# Substitutions in a minibinder against a tetratricopeptide repeat protein

Arg99 of the target, Tetratricopeptide repeat 32-like from Malacalcyonacea, lies where several parts of a 91-residue minibinder meet. It forms a salt bridge with the binder's Asp19 and touches its N-terminal loop and its first and fourth helices. All structures here are predictions, and every change in binding is a computational estimate rather than a measurement.

Target sequence: MATATPISVEEFSLLEKEAKNLMTNGEVEKAETLYTNFIERTQETTSDRKFLALATNNRGHLRYLTVDFYGAIQDYTAAIELDPSLAVSYYNRGQIHYRMGRFKLAIDDLERALEVDPNFTDAQDNLRQARKDFAT

Starting binder: MELFKFKERKSYREALKKDFARILLYKLKKRKGNPKLQKFLKEEKIENIEKLLEEIAEKILEENVNLEQQMKAADILVDKLEDYLEDKGYI

Modelled complex:
């Protein structure tokens, strides 16, 4: 009988540690593959949407690092859909919009990050900078 | 447990420089027909390669060139970048 398979904190922590080790060694593509395999294994079970959102956000950032900018945006967006309270995914999507020169979209996302987590210092600082750059 | 995120409050220009350096790195990685280049990319510390490409990006990158424009510029510039690396003795 197929059942929802919960993701343990330990399992996700091992994934993060392994991916960071690969990134430190310059093997960012292999780190992305680890997250892709994890996401594919777990997306059929919807019981752990929180860890799936975290994994999807992290793959989005790895896609940015491997110069797949549209794939990164897709993953940040999917992470937000899985967990609308994940402030970091709004922040990340806003940052990539900022780098694309889409300052209005960046501001919108950074504001959403702060609605979710008003103490998100990086989002506060980057919203300030994005507004300055948009005005100039 | 740490989520991957953009780490810093960079100005638009600083962010563009770092992005262009990364774009150049990934375009260079795909140039399989240059063994000296591939050896350099595999043997040199990634931090040194990133620093070098950031310095090059600073000299080349026009103001306010977004990521999409940078991708196109990198396709055009990659041959000249190989020549530059060779002339400077990196490869």
């Amino acid at each position: 009988m197929a059942t929802a398979t919960p993701i343990s904190v330990e399992e996700f922590s091992l994934l993060e540690k392994e991916a960071k080790n690969l990134m430190t060694n310059g093997e960012v593509e292999k780190a992305e593959t680890l997250y892709t395999n994890f996401i594919e294994r777990t997306q059929e079970t919807t019981s752990d949407r929180k860890f799936l959102a975290l994994a999807t956000n992290n793959r989005g950032h790895l896609r940015y690092l491997t110069v797949d900018f549209y794939g990164a945006i897709q993953d940040y967006t999917a992470a937000i859909e899985l967990d609308p309270s994940l402030a970091v995914s709004y922040y990340n999507r806003g940052q990539i919009h900022y780098r694309m020169g889409r300052f209005k979209l960046a501001i919108d996302d950074l504001e959403r990050a702060l609605e979710v987590d008003p103490n998100f210092t990086d989002a506060q600082d980057n919203l300030r900078q994005a507004r300055k750059d948009f005005a100039t | 447990m740490e989520l991957f995120k953009f780490k810093e409050r960079k100005s638009y220009r600083e962010a563009l420089k770092k992005d262009f350096a990364r774009i150049l790195l990934y375009k260079l990685k795909k140039r399989k027909g240059n063994p000296k280049l591939q050896k350099f990319l595999k043997e040199e510390k990634i931090e040194n390669i990133e620093k070098l490409l950031e310095e090059i990006a600073e000299k080349i990158l026009e103001e306010n060139v977004n990521l999409e424009q940078q991708m196109k510029a990198a396709d055009i510039l990659v041959d000249k970048l190989e020549d530059y690396l060779e002339d400077k003795g990196y490869i």

Each design makes one substitution in the baseline, the best binder so far, and is compared with it.

## Tyr12→Arg

Tyr12→Arg is predicted to be beneficial. In the binder's first helix, tyrosine rests against the target's Tyr98, Arg99 and Phe103. Arginine still lies against both aromatic rings and adds hydrogen bonds to the backbone of Tyr98 and Arg99. Its long stem and hydrogen-donating tip probably suit a surface that mixes rings with backbone carbonyls. The binder's Arg9 also gains a backbone hydrogen bond to the target's Gln129. This design becomes the baseline.

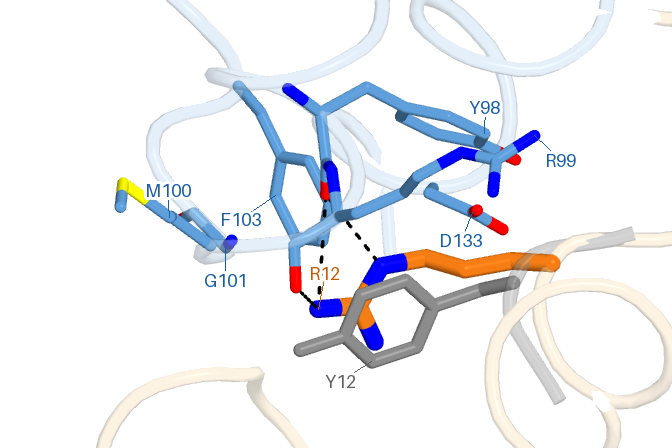
Tyr12→Arg beside Tyr98, Arg99 and Phe103, with the old side chain gray, the new one orange and target residues blue. Here and below, any dashes link polar atoms that lie close in one sampled model; the description keeps to bonds found in a majority of the models.

## Ile46→Trp

Computed binding stays about level with Ile46→Trp. Neither side chain makes lasting contact with the target from this spot in the binder's third helix, so the larger ring presumably has nothing to offer the interface. Ile46 stays.

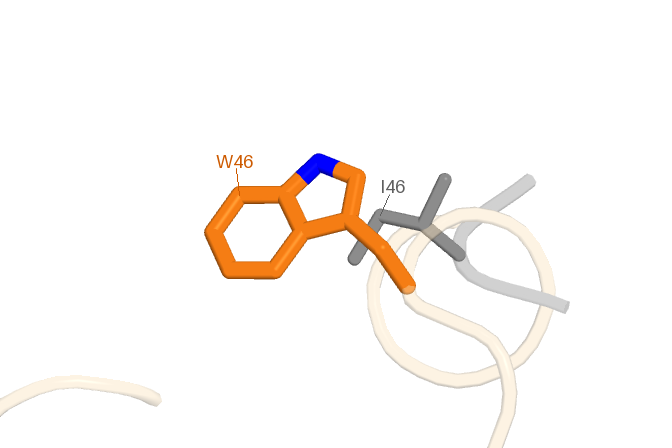
Ile46→Trp, with no target residue near enough to draw.

## Phe6→Tyr

Phe6→Tyr is far inferior by the score. In the binder's N-terminal loop, phenylalanine fills a pocket lined by the target's His61, Tyr64, Tyr76, Tyr91, Asn92, Gln95, Ile96 and Arg99. With tyrosine, the model cannot place the binder reliably. The added hydroxyl may be too bulky or too polar for this space.

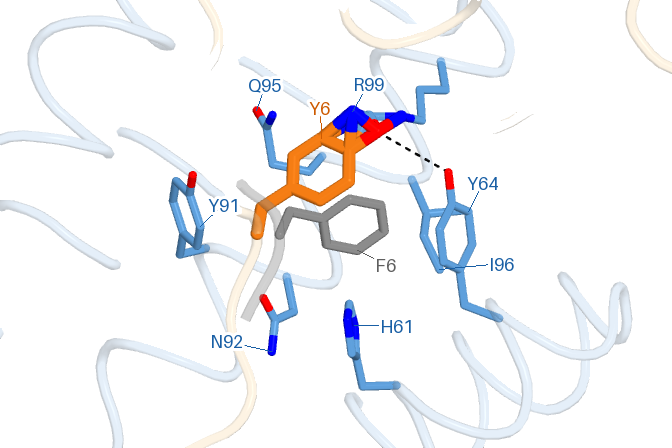
Phe6→Tyr among target residues including His61, Tyr64 and Ile96.

## Ser11→Asn

With Ser11→Asn, computed binding goes down. This loop serine only grazes the target's Gln129, and asparagine makes no consistent contact. Nearby, the binder's Arg9 and Arg12 lose hydrogen bonds to Gln129 and the Arg99 backbone, respectively, suggesting that serine helps shape the approach to the first helix.

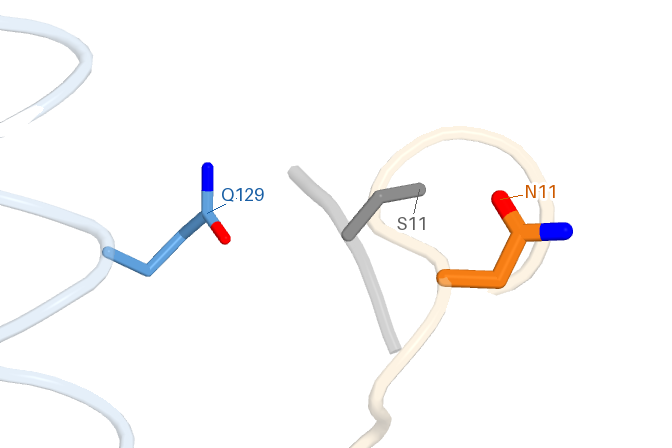
Ser11→Asn near the target's Gln129.

## Phe6→Met

The model rates Phe6→Met as less likely to bind. Methionine keeps the backbone hydrogen bonds to the target's Tyr91 and Asn92, but no longer packs against Tyr76 or Tyr91. Although it is nonpolar, its flexible chain may hold the pocket less firmly than the ring.

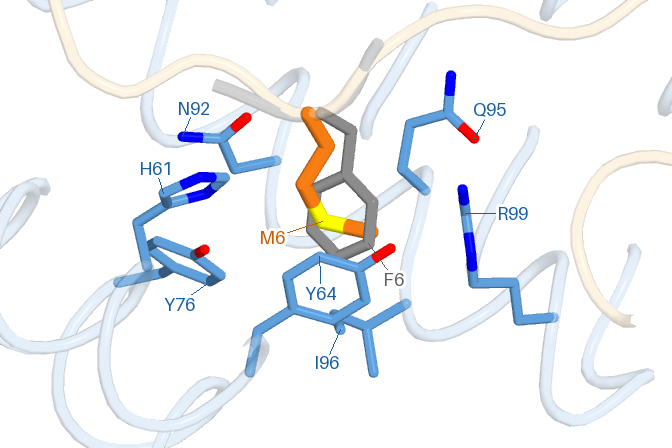
Phe6→Met with the target's Tyr64, Tyr76, Asn92 and Ile96.

## Glu8→Asp

Glu8→Asp is predicted to destabilize the complex. From the binder's loop, glutamate lies along the target's Asp125 and hydrogen-bonds to Gln129. Aspartate, one carbon shorter, loses that bond and puts its negative charge near the target's Asp122 and Asp125. Glutamate's length apparently lets it reach a partner beyond this acidic patch.

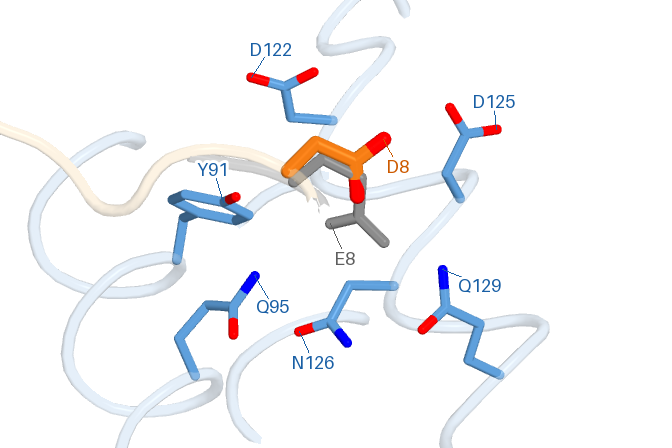
Glu8→Asp near the target's Asp122, Asp125 and Gln129.

## Arg12→Phe

Arg12→Phe is inferior by the score. Phenylalanine touches only the target's Tyr98, giving up the Phe103 contact and the hydrogen bonds to the target's backbone. With both tyrosine and phenylalanine trailing arginine, a ring appears less useful here than a long hydrogen-bond donor.

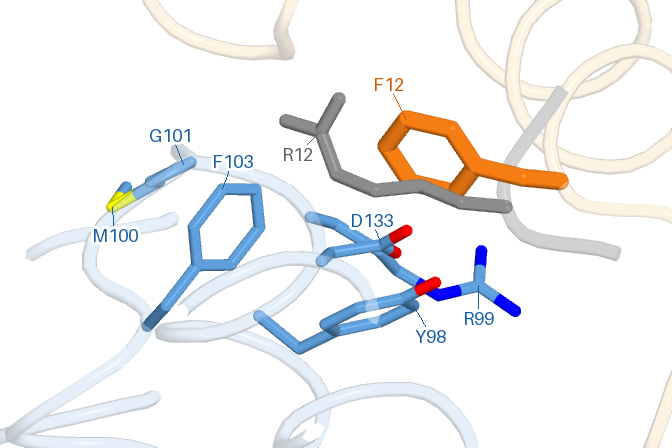
Arg12→Phe beside the target's Tyr98, Arg99 and Phe103.

## Glu2→Pro

Glu2→Pro is predicted to be neutral. Near the binder's N-terminus, glutamate forms a salt bridge with the target's Lys20 and backbone hydrogen bonds to Glu16 and Asn58. Proline merely brushes Lys20, and the binder's Leu3 loses its packing too. The contacts do not explain why these losses cost so little. The baseline keeps Glu2.

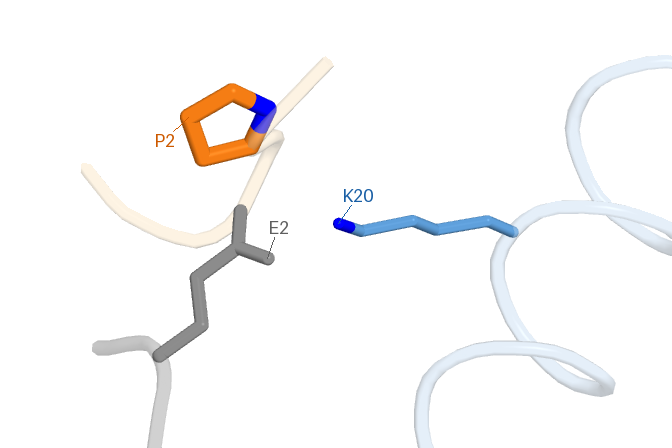
Glu2→Pro near the target's Lys20, with the old binder overlaid on the new pose.

## Phe6→His

Computed binding drops sharply with Phe6→His. Histidine stays in the pocket and even hydrogen-bonds to the target's Tyr76, but loses packing against Tyr76, Tyr91 and Arg99. Burying a polar ring means stripping away its water, a cost the new bond probably fails to repay.

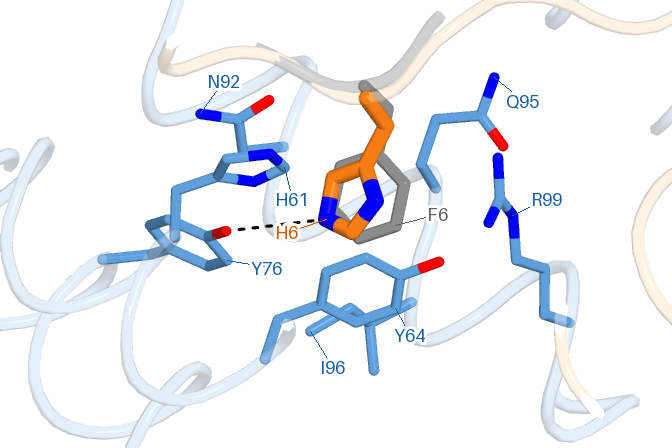
Phe6→His among the target's His61, Tyr64, Tyr76 and Ile96.

## Arg22→Lys

Arg22→Lys is predicted to be strongly deleterious. From the binder's first helix, arginine hydrogen-bonds to the target's Tyr64 and packs against Tyr64 and Leu65. Lysine retains only the Leu65 contact, and the binder's N-terminus loses contacts as well. Since the charge is unchanged, arginine's reach and flat, hydrogen-bonding tip are probably what matter.

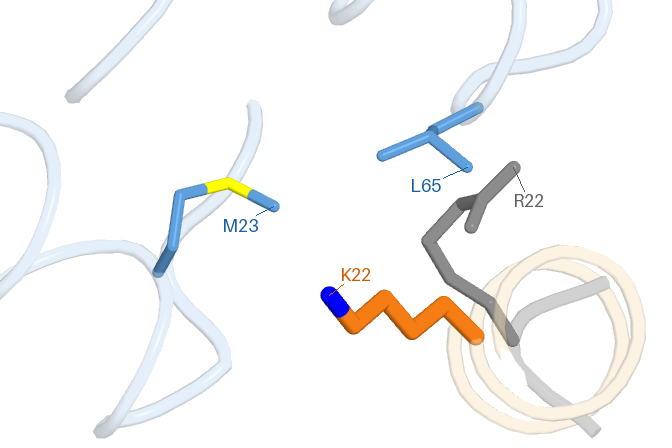
Arg22→Lys near the target's Met23 and Leu65, with the old binder overlaid on the new pose.

## Phe6→Ser

Phe6→Ser is much less likely to bind, by the model, which finds no dependable arrangement for the complex. A small, polar serine would leave most of the phenylalanine's space empty.

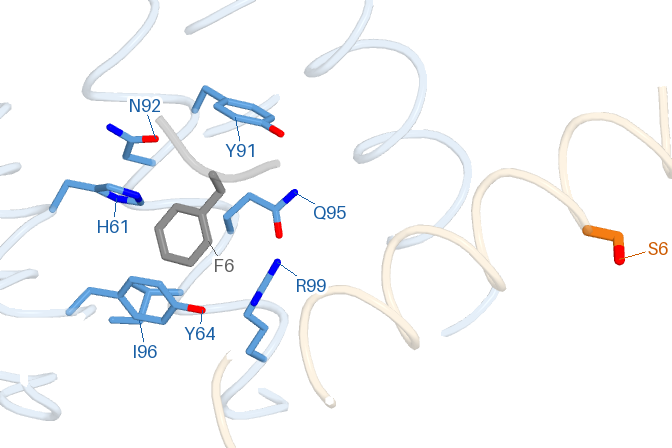
Phe6→Ser near the target's His61, Tyr64 and Ile96, with the variant overlaid on the baseline pose.

## Phe6→Gln

The score ranks Phe6→Gln far below the baseline, and the binder's placement is again uncertain. Glutamine is close to methionine in length yet fares worse, which points to its polar amide as the likely problem.

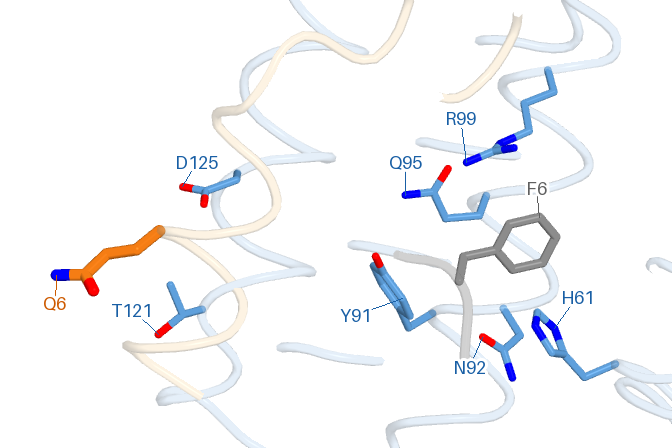
Phe6→Gln near the target's Tyr91, Asn92 and Gln95, with the variant overlaid on the baseline pose.

## Phe6→Asp

Phe6→Asp is predicted to destabilize the complex severely. No trustworthy pose emerges, so there are no new contacts to read. Burying a carboxylate in place of a hydrophobic ring is probably costly, even with the target's Arg99 nearby.

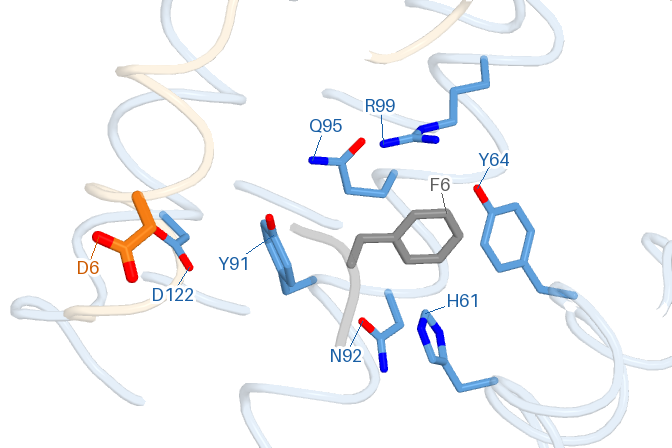
Phe6→Asp near the target's His61, Tyr64 and Arg99, with the variant overlaid on the baseline pose.

## Phe6→Ile

Computed binding goes up with Phe6→Ile. Isoleucine packs against the target's Tyr64, Asn92, Gln95 and Ile96 and keeps the backbone hydrogen bonds to Tyr91 and Asn92, though it no longer reaches His61, Tyr76 or Arg99. The binder's Lys7 and Glu8 gain backbone hydrogen bonds to Arg99 and Tyr91, respectively, and its Arg9 no longer sits near the like-charged Arg99.

Histidine and methionine each gained one of those bonds and still fared poorly, so neither bond alone explains the result. Isoleucine is nonpolar and branched close to the backbone, so it may plug the pocket while steadying the extended loop. This design is the new baseline.

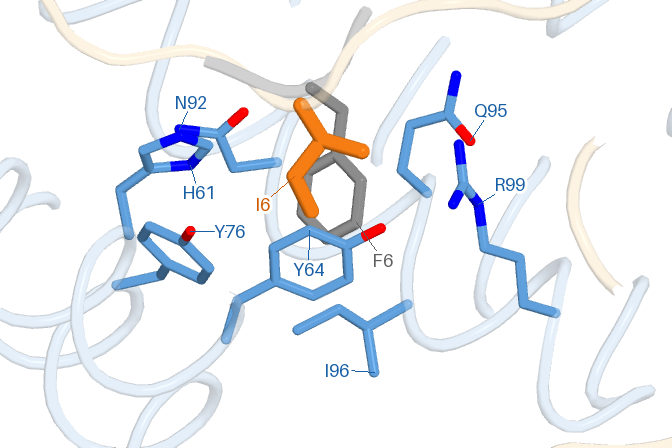
Phe6→Ile among the target's Tyr64, Asn92, Gln95 and Ile96.

## Glu2→Ser

Glu2→Ser is predicted to be deleterious. In this baseline, Glu2's contact is its salt bridge with the target's Lys20. Serine trades it for backbone hydrogen bonds to Glu16 and Asn58, while the binder's distant Glu68 loses its links to Tyr70 and Arg102. Proline gave up the same salt bridge without penalty in the earlier baseline, so that loss is at most a partial explanation.

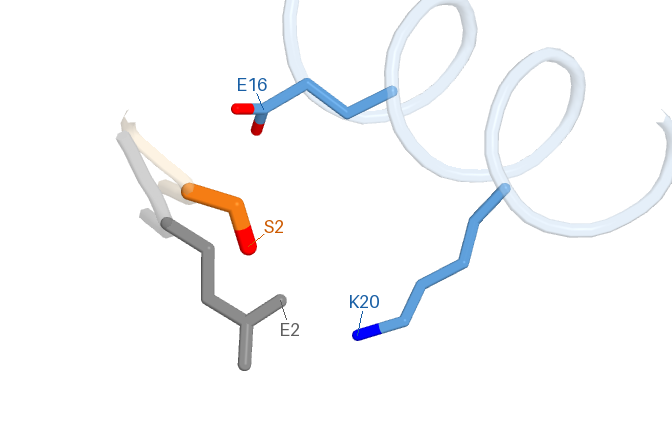
Glu2→Ser beside the target's Glu16 and Lys20.

## Glu2→Asp

The model finds Glu2→Asp less likely to bind. Aspartate keeps the negative charge but has no stable partner on the target. The binder's Met1 also leaves Phe12 and Phe51, and its Leu3 leaves Leu54, suggesting that the tip of the loop shifts. Glu2 is retained.

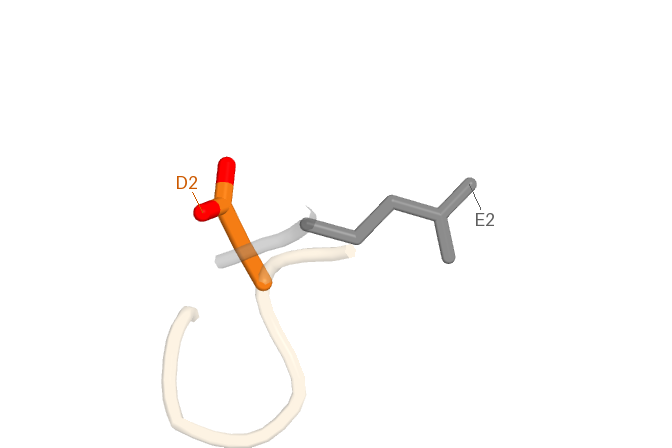
Glu2→Asp, with the old binder overlaid on the new pose and no target residue near enough to draw.

## The resulting binder

The best design carries Tyr12→Arg + Phe6→Ile. It is far superior to the start by the score, and its interface is predicted with confidence.

Final binder: MELFKIKERKSRREALKKDFARILLYKLKKRKGNPKLQKFLKEEKIENIEKLLEEIAEKILEENVNLEQQMKAADILVDKLEDYLEDKGYI

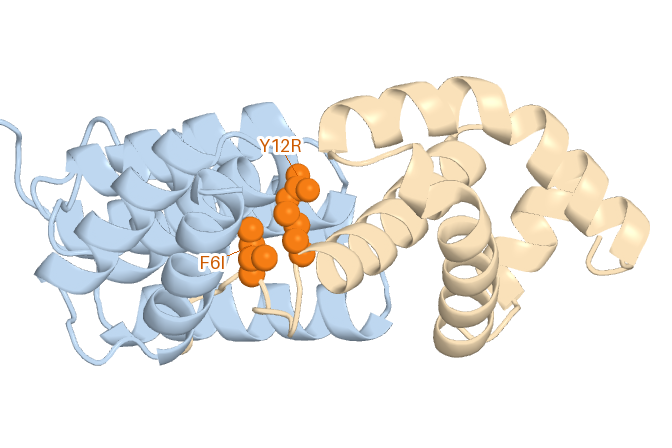
The final complex, with the target pale blue, the binder pale orange and the substituted side chains as orange spheres.

## What this target wants

The predictions favor an extended N-terminal loop held by backbone hydrogen bonds and nonpolar side chains. At binder position 6, isoleucine does best beside the target's Tyr64 and Ile96, followed by phenylalanine. Methionine is less suitable, and every polar or charged replacement tried fares far worse.

In the first helix, the model prefers arginine at position 12, to reach the backbone of the target's Tyr98 and Arg99, and at position 22, to engage Tyr64. Rings at 12 and lysine at 22 are best avoided. It also favors glutamate over aspartate at 2 and 8, and serine over asparagine at 11. Proline at 2 and tryptophan at 46 bring no predicted gain.

Other binder positions carry much of the modelled interface but were never varied. Met1, Leu3 and Phe4 cover nonpolar patches, while Lys5, Asp19 and Glu68 pair with the target's Asp122, Arg99 and Arg102, respectively. Ile23, Leu67 and Met71 supply hydrophobic side chains around the target's Phe69.